# Nanobody substitutions against an SCP2 domain-containing protein

The target was an SCP2 domain-containing protein from Bacillota.

Target sequence: MAYSERTQAFVNLYAGIGVLEKYLEIDESARELAKQHNVAIRFLVKDGPDGVVDIKDGACKVYPYDEESKANIVLYFDSCKKFNRLVAGEDVMPIPLKGLFKVLKLMAKPDQWFNVLTGNMADLMRKTEFADEAEKKLSVTLAFYAMTLGAVALGNVDPIAQHAMRATVDGEVALGIRDVAYSTILKSGGKDGKFTAILAKSEKPRAIMEFADIDTAGGVINGTLDAMTAVSTGRLETKGHMLMLDNFNKLAAILPKYLS

Starting nanobody, numbered sequentially along the chain: QVQLQESGGGLVQAGDSLRLSCTTSGSLLGLLSTGWFRQAPGEEREFGASIDFNGDTDYADSVKGRFTISRDNAKNTVYLQMNSLKAEDTAVYYCAAGFLRPEDGGTIEVYWGQGTQVTVSS

Here is the predicted structure of the unmutated complex.
């Protein structure tokens, strides 16, 4: 399967940046920094995603742009590659169609609040060594939510992932780290369907994948622990509809090349 | 080659109105936005208002409802109508304009005026 800049751009917006929603819910210092600033940034990527990162009162929401959306900054990118370079930390200047002077303030210095917030999140999610157990738990929990969001973004835009989507049935796949974090992937709309990420526990799962603990989740997500080994040793519980589980596993196998 | 000339500053009393003008000379090719900033003594320069190339306006919360930015394209002039002035509006007001330049897929250049003093006495 060839790498796609377009697929990368959707994963970057809706998972890479989208996990800010949970970062602000969980981490008090991140939330307090974000409370000082309200901003709604539309990322308009040619032949790519068109979505809004909306930070208000210490909470973040990321959603597709529609005509009712309001954004006080609009950033245009003439390619998915350019957007992906910006998210990777390269020195890329988007075209600010709205809010030029707000954008210059946001992006002018690495110590500006938005750069600090997103940089701290990115650094935390890339760590392989941790100062303490709390830092490890936060890092793995964010990676777990990014995996959920990334699987959904990938499943909705990648041509091969969409073919697998048509082969599965509608319903909810429940994902979890036992007693730590829970999420849901909803498939709806039959053969013309789509995935939806719900960063909350499923009330009516047709399939379940639950990690026993943080170490298992971290190992499987970062590729140092084989998922089938985790299942066979009881560290990853899998049960329910086999085709739904198989289709999720196909998404999860592709996803690391877009989330690293 | 782009130059910005502000005018209209002065001394007024609280509650008064004042209109600032910013005239741009040179080519407007690539103009994205024109705005007004202000700097009170001992403070950092802060955003006041802006108008984008498509006419969209934006305001800082401290001036919203009292200030109105507008543009006359025939005169290459942007206006800041300041109503219900308060002592805390006392500052040097700077016009700024941002341009998209075509080098290397686009770069942003910002030009500033020299500033005009607005003093609001109570």
């Amino acid at each position: 399967m060839a790498y796609s800049e377009r697929t990368q751009a959707f994963v970057n917006l809706y998972a890479g940046i989208g996990v800010l929603e949970k970062y602000l819910e969980i981490d008090e210092s991140a939330r307090e920094l974000a409370k000082q600033h309200n901003v709604a940034i539309r990322f308009l990527v040619k032949d790519g995603p068109d979505g809004v990162v909306d930070i208000k009162d210490g909470a973040c929401k990321v959603y597709p742009y529609d005509e009712e959306s309001k954004a006080n900054i609009v950033l245009y990118f003439d390619s998915c590659k350019k957007f992906n370079r910006l998210v990777a930390g390269e020195d890329v200047m988007p075209i600010p169609l709205k809010g030029l002077f707000k954008v210059l303030k946001l992006m002018a210095k690495p110590d500006q609040w938005f750069n600090v917030l997103t940089g701290n999140m990115a650094d935390l999610m890339r760590k392989t060594e941790f100062a303490d157990e709390a830092e490890k738990k936060l890092s793995v929990t964010l990676a777990f939510y990014a995996m959920t969001l990334g699987a959904v973004a990938l499943g909705n835009v990648d041509p091969i992932a969409q073919h697998a989507m048509r082969a599965t049935v509608d319903g909810e796949v429940a994902l979890g780290i036992r007693d730590v974090a829970y999420s849901t992937i909803l498939k709806s709309g039959g053969k013309d369907g789509k995935f939806t990420a719900i960063l909350a526990k499923s009330e009516k799962p047709r399939a379940i994948m639950e990690f026993a603990d943080i170490d298992t989740a971290g190992g499987v997500i970062n590729g140092t622990l084989d998922a089938m080994t985790a299942v066979s040793t009881g560290r990853l519980e899998t049960k329910g509809h086999m085709l739904m589980l198989d289709n999720f596993n196909k998404l999860a196998a592709i996803l690391p090349k877009y989330l690293s | 080659q782009v130059q910005l000339q502000e005018s209209g500053g002065g001394l007024v009393q609280a509650g008064d109105s004042l209109r600032l003008s910013c005239t741009t000379s040179g080519s407007l090719l690539g103009l994205l936005s024109t705005g007004w900033f202000r700097q009170a003594p001992g403070e950092e320069r802060e955003f006041g208002a802006s108008i984008d190339f498509n006419g969209d306006t934006d305001y800082a919360d401290s001036v919203k409802g009292r200030f109105t930015i507008s543009r006359d394209n025939a005169k290459n002039t942007v206006y800041l109508q300041m109503n219900s002035l308060k002592a805390e509006d006392t500052a040097v007001y700077y016009c700024a304009a941002g341009f998209l330049r075509p080098e290397d897929g686009g770069t942003i250049e910002v030009y500033w005026g020299q500033g005009t003093q607005v003093t609001v006495s109570s």

All structures and effects on binding described here were computed predictions, and none was measured.

## 1. G35W

The binder bearing G35W was predicted to engage the target far less tightly than the starting nanobody, which remained the working design. G35 in CDR1 had only grazed target F101, and with tryptophan there the complex could not be placed reliably. The large ring probably lacked room.

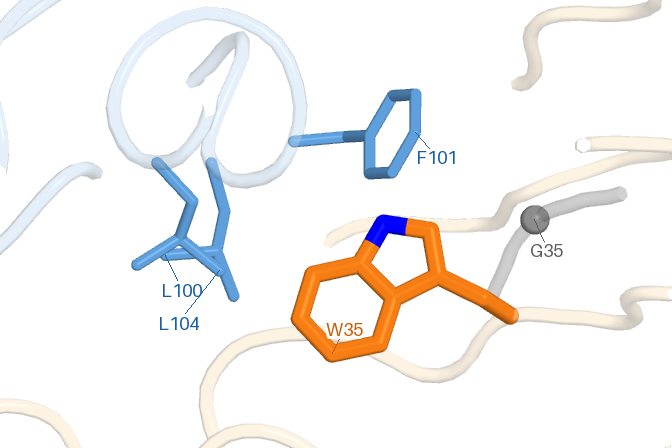
G35W beside target L100, F101 and L104, with the old side chain in gray, the new one in orange and target residues in blue. The close-ups each come from a single predicted structure, whose polar contacts are dashed; the text goes by what most predictions agree on, which may be fewer bonds.

## 2. G35H

The G35H variant was modelled as associating much less readily than the working design. Histidine also left no dependable binding arrangement, suggesting that even a smaller ring was too bulky beside target F101.

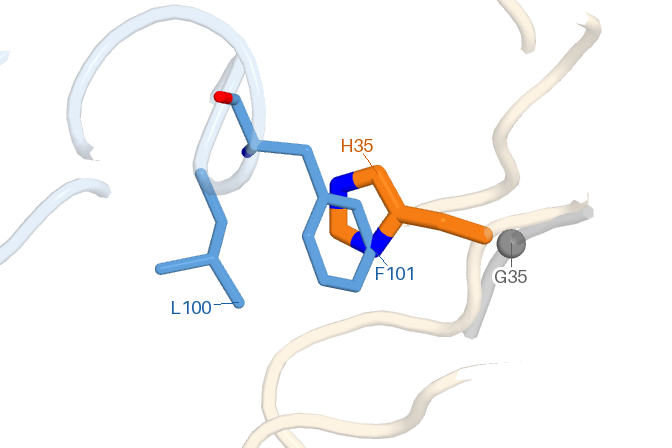
G35H laid onto the earlier design's pose, with target L100 and F101.

## 3. L100F

Relative to the working design, L100F greatly strengthened the predicted association and was carried forward. In CDR3, the binder's leucine had rested against target I95, whereas phenylalanine reached M93 as well. Binder L32 and I108 also gained contact with target L100, and I108 with target L104. The broader ring plausibly covered more nonpolar surface and helped its neighbors settle.

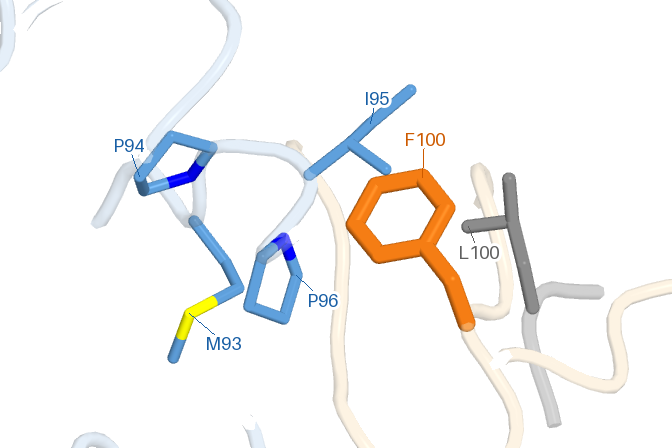
L100F with target M93, P94, I95 and P96.

## 4. I108T

Set against the working design, now carrying L100F, the I108T variant was computed to bind far more weakly. I108 in CDR3 had nestled among target M93, P96, L100 and L104, but threonine retained only L100. A smaller, polar side chain apparently suited this hydrophobic patch poorly.

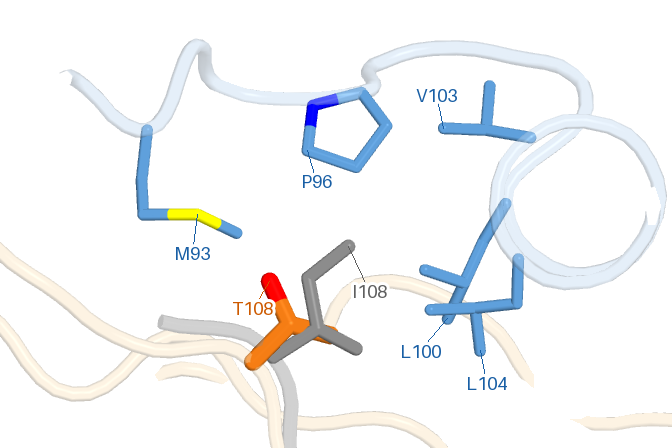
I108T with target M93, P96, L100, V103 and L104.

## 5. D52E

In the D52E variant, predicted recognition of the target was much poorer than in the working design. D52 in CDR2 had lightly brushed target L97 and K98. Glutamate lay against K98 and hydrogen-bonded to the backbone of target G99. These added contacts did not explain the loss, although the longer side chain may have fitted awkwardly.

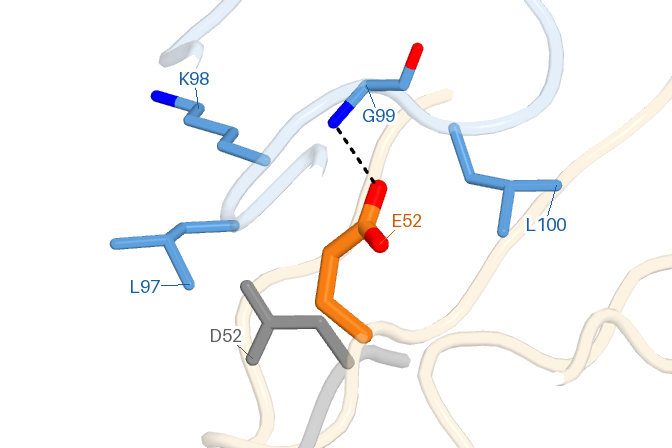
D52E with target L97, K98, G99 and L100.

## 6. S33F/I108V

In models of the complex, S33F/I108V bound far less favorably than the working design. S33 in CDR1 had touched target F101, and binder I108 had met target M93, P96, L100 and L104. The variant had no reliable placement on the target. Crowding at 33 or lost packing at 108 could have contributed, but neither substitution was tested alone.

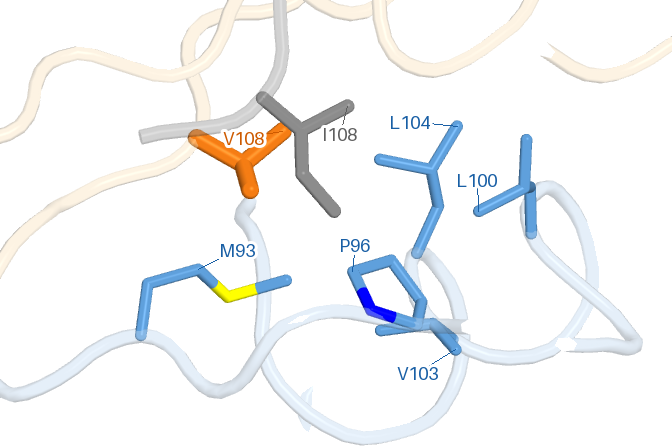
The I108V substitution of this pair, with target M93, P96, L100, V103 and L104.

## 7. I108A

The binder bearing I108A was predicted to hold the target much less tightly than the working design. Alanine scarcely reached target M93, L100 and L104 and no longer met P96, while binder L32 lost its contact with target L100. As with threonine, the side chain seemed too short to fill the space isoleucine had occupied.

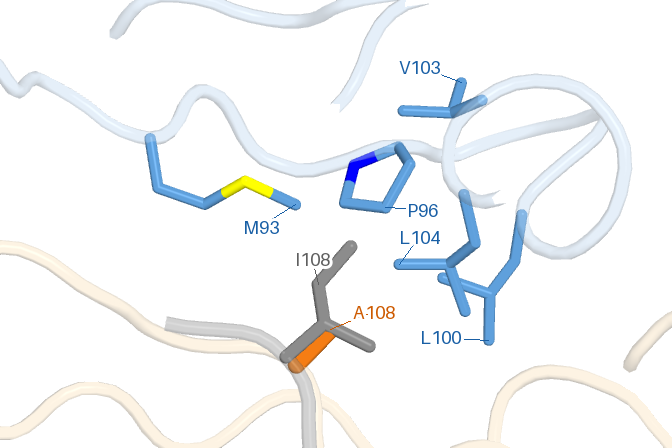
I108A with target M93, P96, L100, V103 and L104.

## 8. T34A

The T34A variant was expected to associate less readily than the working design. Threonine and alanine both made only marginal contact with target F101 from this CDR1 position, so the contacts left the decline unexplained.

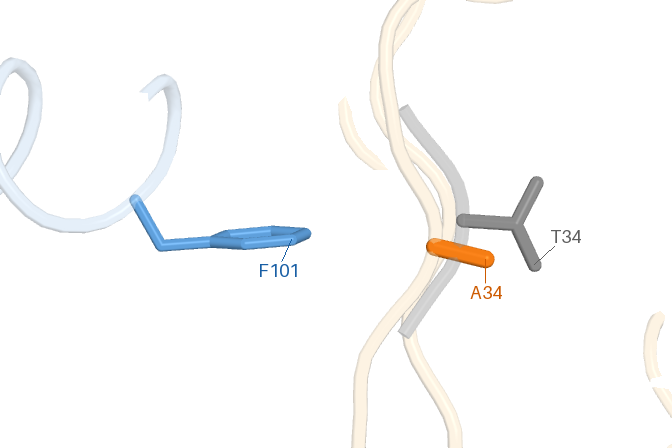
T34A with target F101.

## 9. G106R

Relative to the working design, G106R sharply weakened the modelled association. G106 in CDR3 had just skimmed target M93. Arginine formed a hydrogen bond to the backbone of target D91 but brought its positive charge near target R85. Repulsion, or the loss of glycine's flexibility, may have outweighed the new bond.

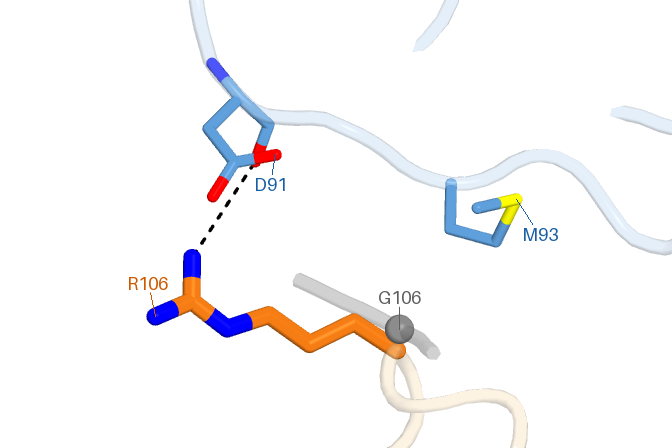
G106R with target D91 and M93.

## 10. D52L

Compared with the working design, D52L was computed to bind far more weakly. Aspartate's light contact with target L97 and K98 gave way to a complex with no trustworthy arrangement. Since glutamate had also fared badly, this position appeared to prefer a short polar side chain, with charge alone being insufficient.

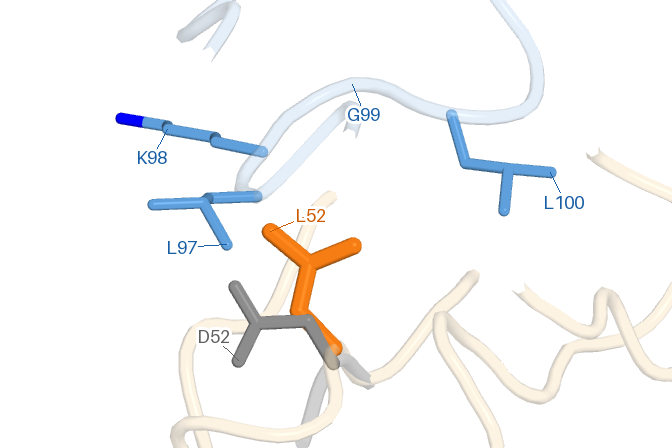
D52L laid onto the earlier design's pose, with target L97, K98, G99 and L100.

## 11. S33E

In the S33E variant, predicted recognition was better than in the working design, and the substitution was kept alongside L100F. Serine had leaned on target F101. Glutamate preserved that contact, lay against target L100 and hydrogen-bonded to its backbone, while binder F100 gained contact with target P96. The longer side chain probably let its methylene groups cover nonpolar surface as its carboxylate reached the backbone.

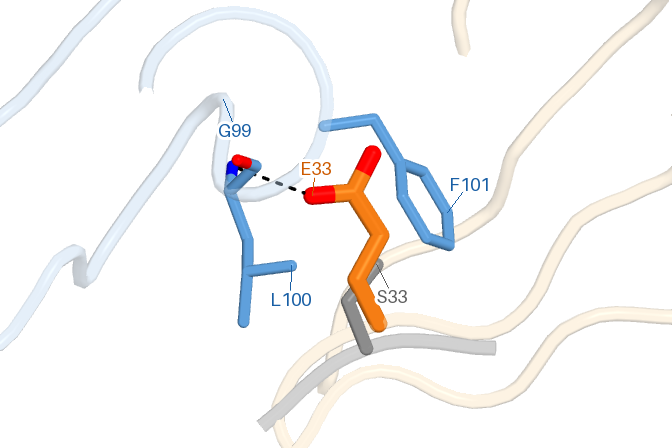
S33E with target G99, L100 and F101.

## 12. L32W

In the modelled complex, L32W bound less favorably than the working design, now S33E/L100F. L32 in CDR1 had sat against target P96 and L100. Tryptophan kept L100 and reached I95 and L97 but gave up P96. Leucine's fit against the proline may have mattered more than a wider reach.

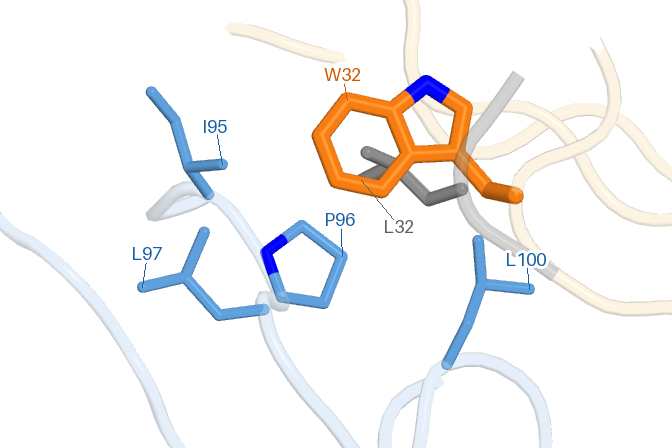
L32W with target I95, P96, L97 and L100.

## 13. N54E

The binder bearing N54E was predicted to engage the target less tightly than the working design. N54 in CDR2 had grazed target L97, whereas glutamate made no lasting contact, and binder F100 lost its hold on target P96. Another negative charge near binder D52 and D56 may have unsettled the loop.

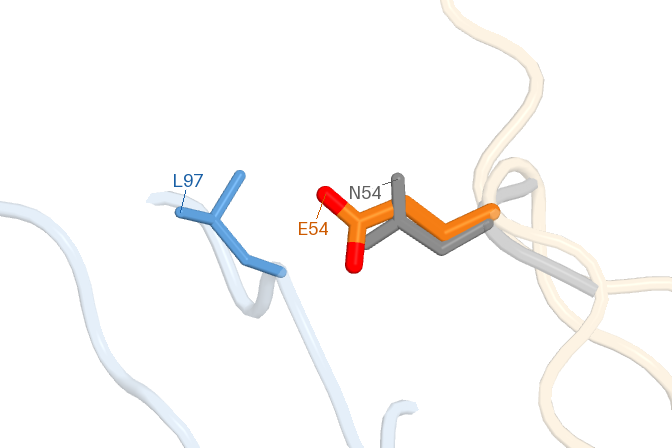
N54E with target L97.

## 14. F99Y

The F99Y variant was modelled as associating less readily than the working design. Either ring at this CDR3 position only brushed target L100, so the contacts did not reveal why the added hydroxyl was unfavorable.

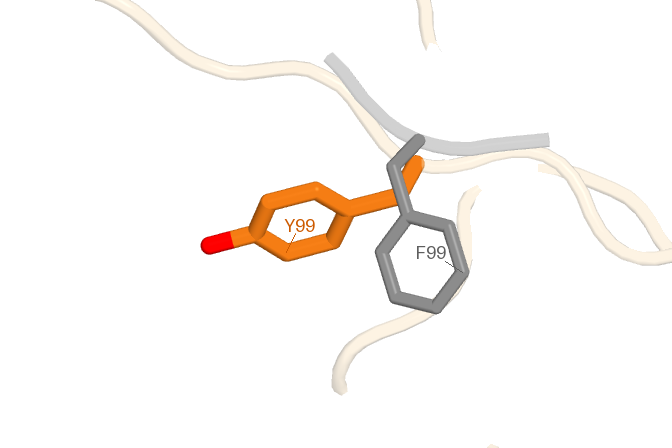
F99Y, with no target residue close enough to be drawn.

## 15. G98F

Relative to the working design, G98F greatly weakened the predicted association. G98 in CDR3 had lain just within reach of target L100 and F101, and phenylalanine left the binding arrangement uncertain. As at binder position 35, glycine probably provided clearance for the target's side chains.

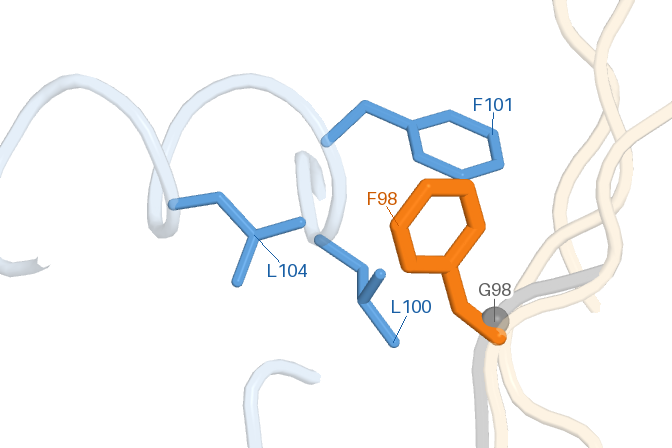
G98F laid onto the earlier design's pose, with target L100, F101 and L104.

## 16. S50E

Set against the working design, S50E was computed to bind much more weakly. S50 in CDR2 had contacted target F101. Glutamate kept that contact, reached target G99 and formed a salt bridge with target K102, but binder E33 lost its packing against F101. Disturbing the fit around this ring may have cost more than the salt bridge returned.

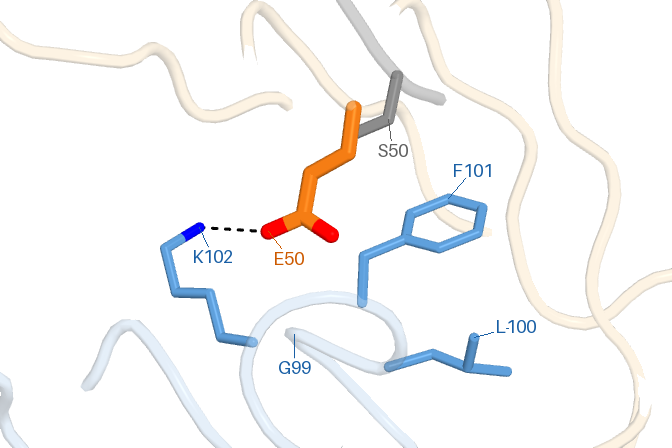
S50E with target G99, L100, F101 and K102.

## 17. L29A/N54Q

In the L29A/N54Q variant, predicted recognition was better than in the working design, and both substitutions were kept. Position 29 in CDR1 made no persistent target contact before or after, and glutamine at 54 grazed target L97 as asparagine had. The contacts did not explain the gain, and neither substitution could be credited separately.

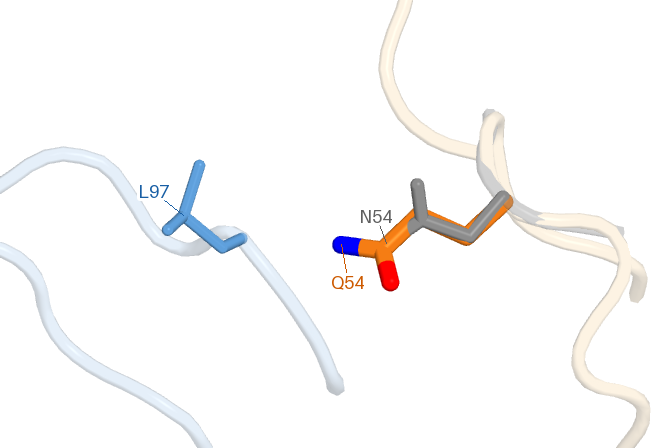
The N54Q substitution of this pair, with target L97.

## Final design

The best design overall was L29A/S33E/N54Q/L100F. It was predicted to bind far better than the starting nanobody, with a confidently modelled interface.

Final sequence: QVQLQESGGGLVQAGDSLRLSCTTSGSLAGLLETGWFRQAPGEEREFGASIDFQGDTDYADSVKGRFTISRDNAKNTVYLQMNSLKAEDTAVYYCAAGFFRPEDGGTIEVYWGQGTQVTVSS

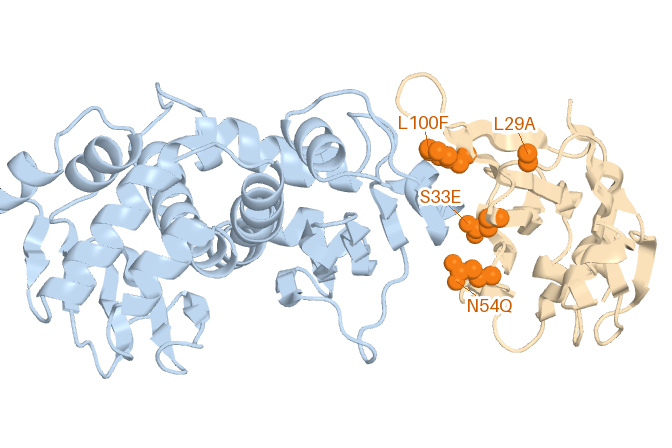
The whole final complex, with the target in pale blue, the binder in pale orange and the side chains that differ from the start as orange spheres.

## What the target wants from a binder

The predictions favored closely fitted hydrophobic side chains along target residues M93 to L104. An aromatic ring at binder position 100 covered target M93 through P96, and isoleucine at 108 spanned target M93, P96, L100, V103 and L104. Binder L32 met target P96 and L100, and binder F53 met target L97. Target F101 rested against binder E33, F37, S50 and A96.

Polar contacts complemented this packing. In the final model, glutamate at binder position 33 hydrogen-bonded to the backbone of target L100 and F101, and binder G105 made a backbone hydrogen bond with target M93. The binder's acidic D56 and D58 paired with target K98 and K102, respectively.

The predictions favored keeping binder G35 and G98 over introducing rings, and retaining L32, T34, D52 and F99. They disfavored a smaller side chain at 108, arginine at 106 near target R85, and glutamate at 50, 52 or 54. A new hydrogen bond or salt bridge was not enough by itself to improve predicted binding.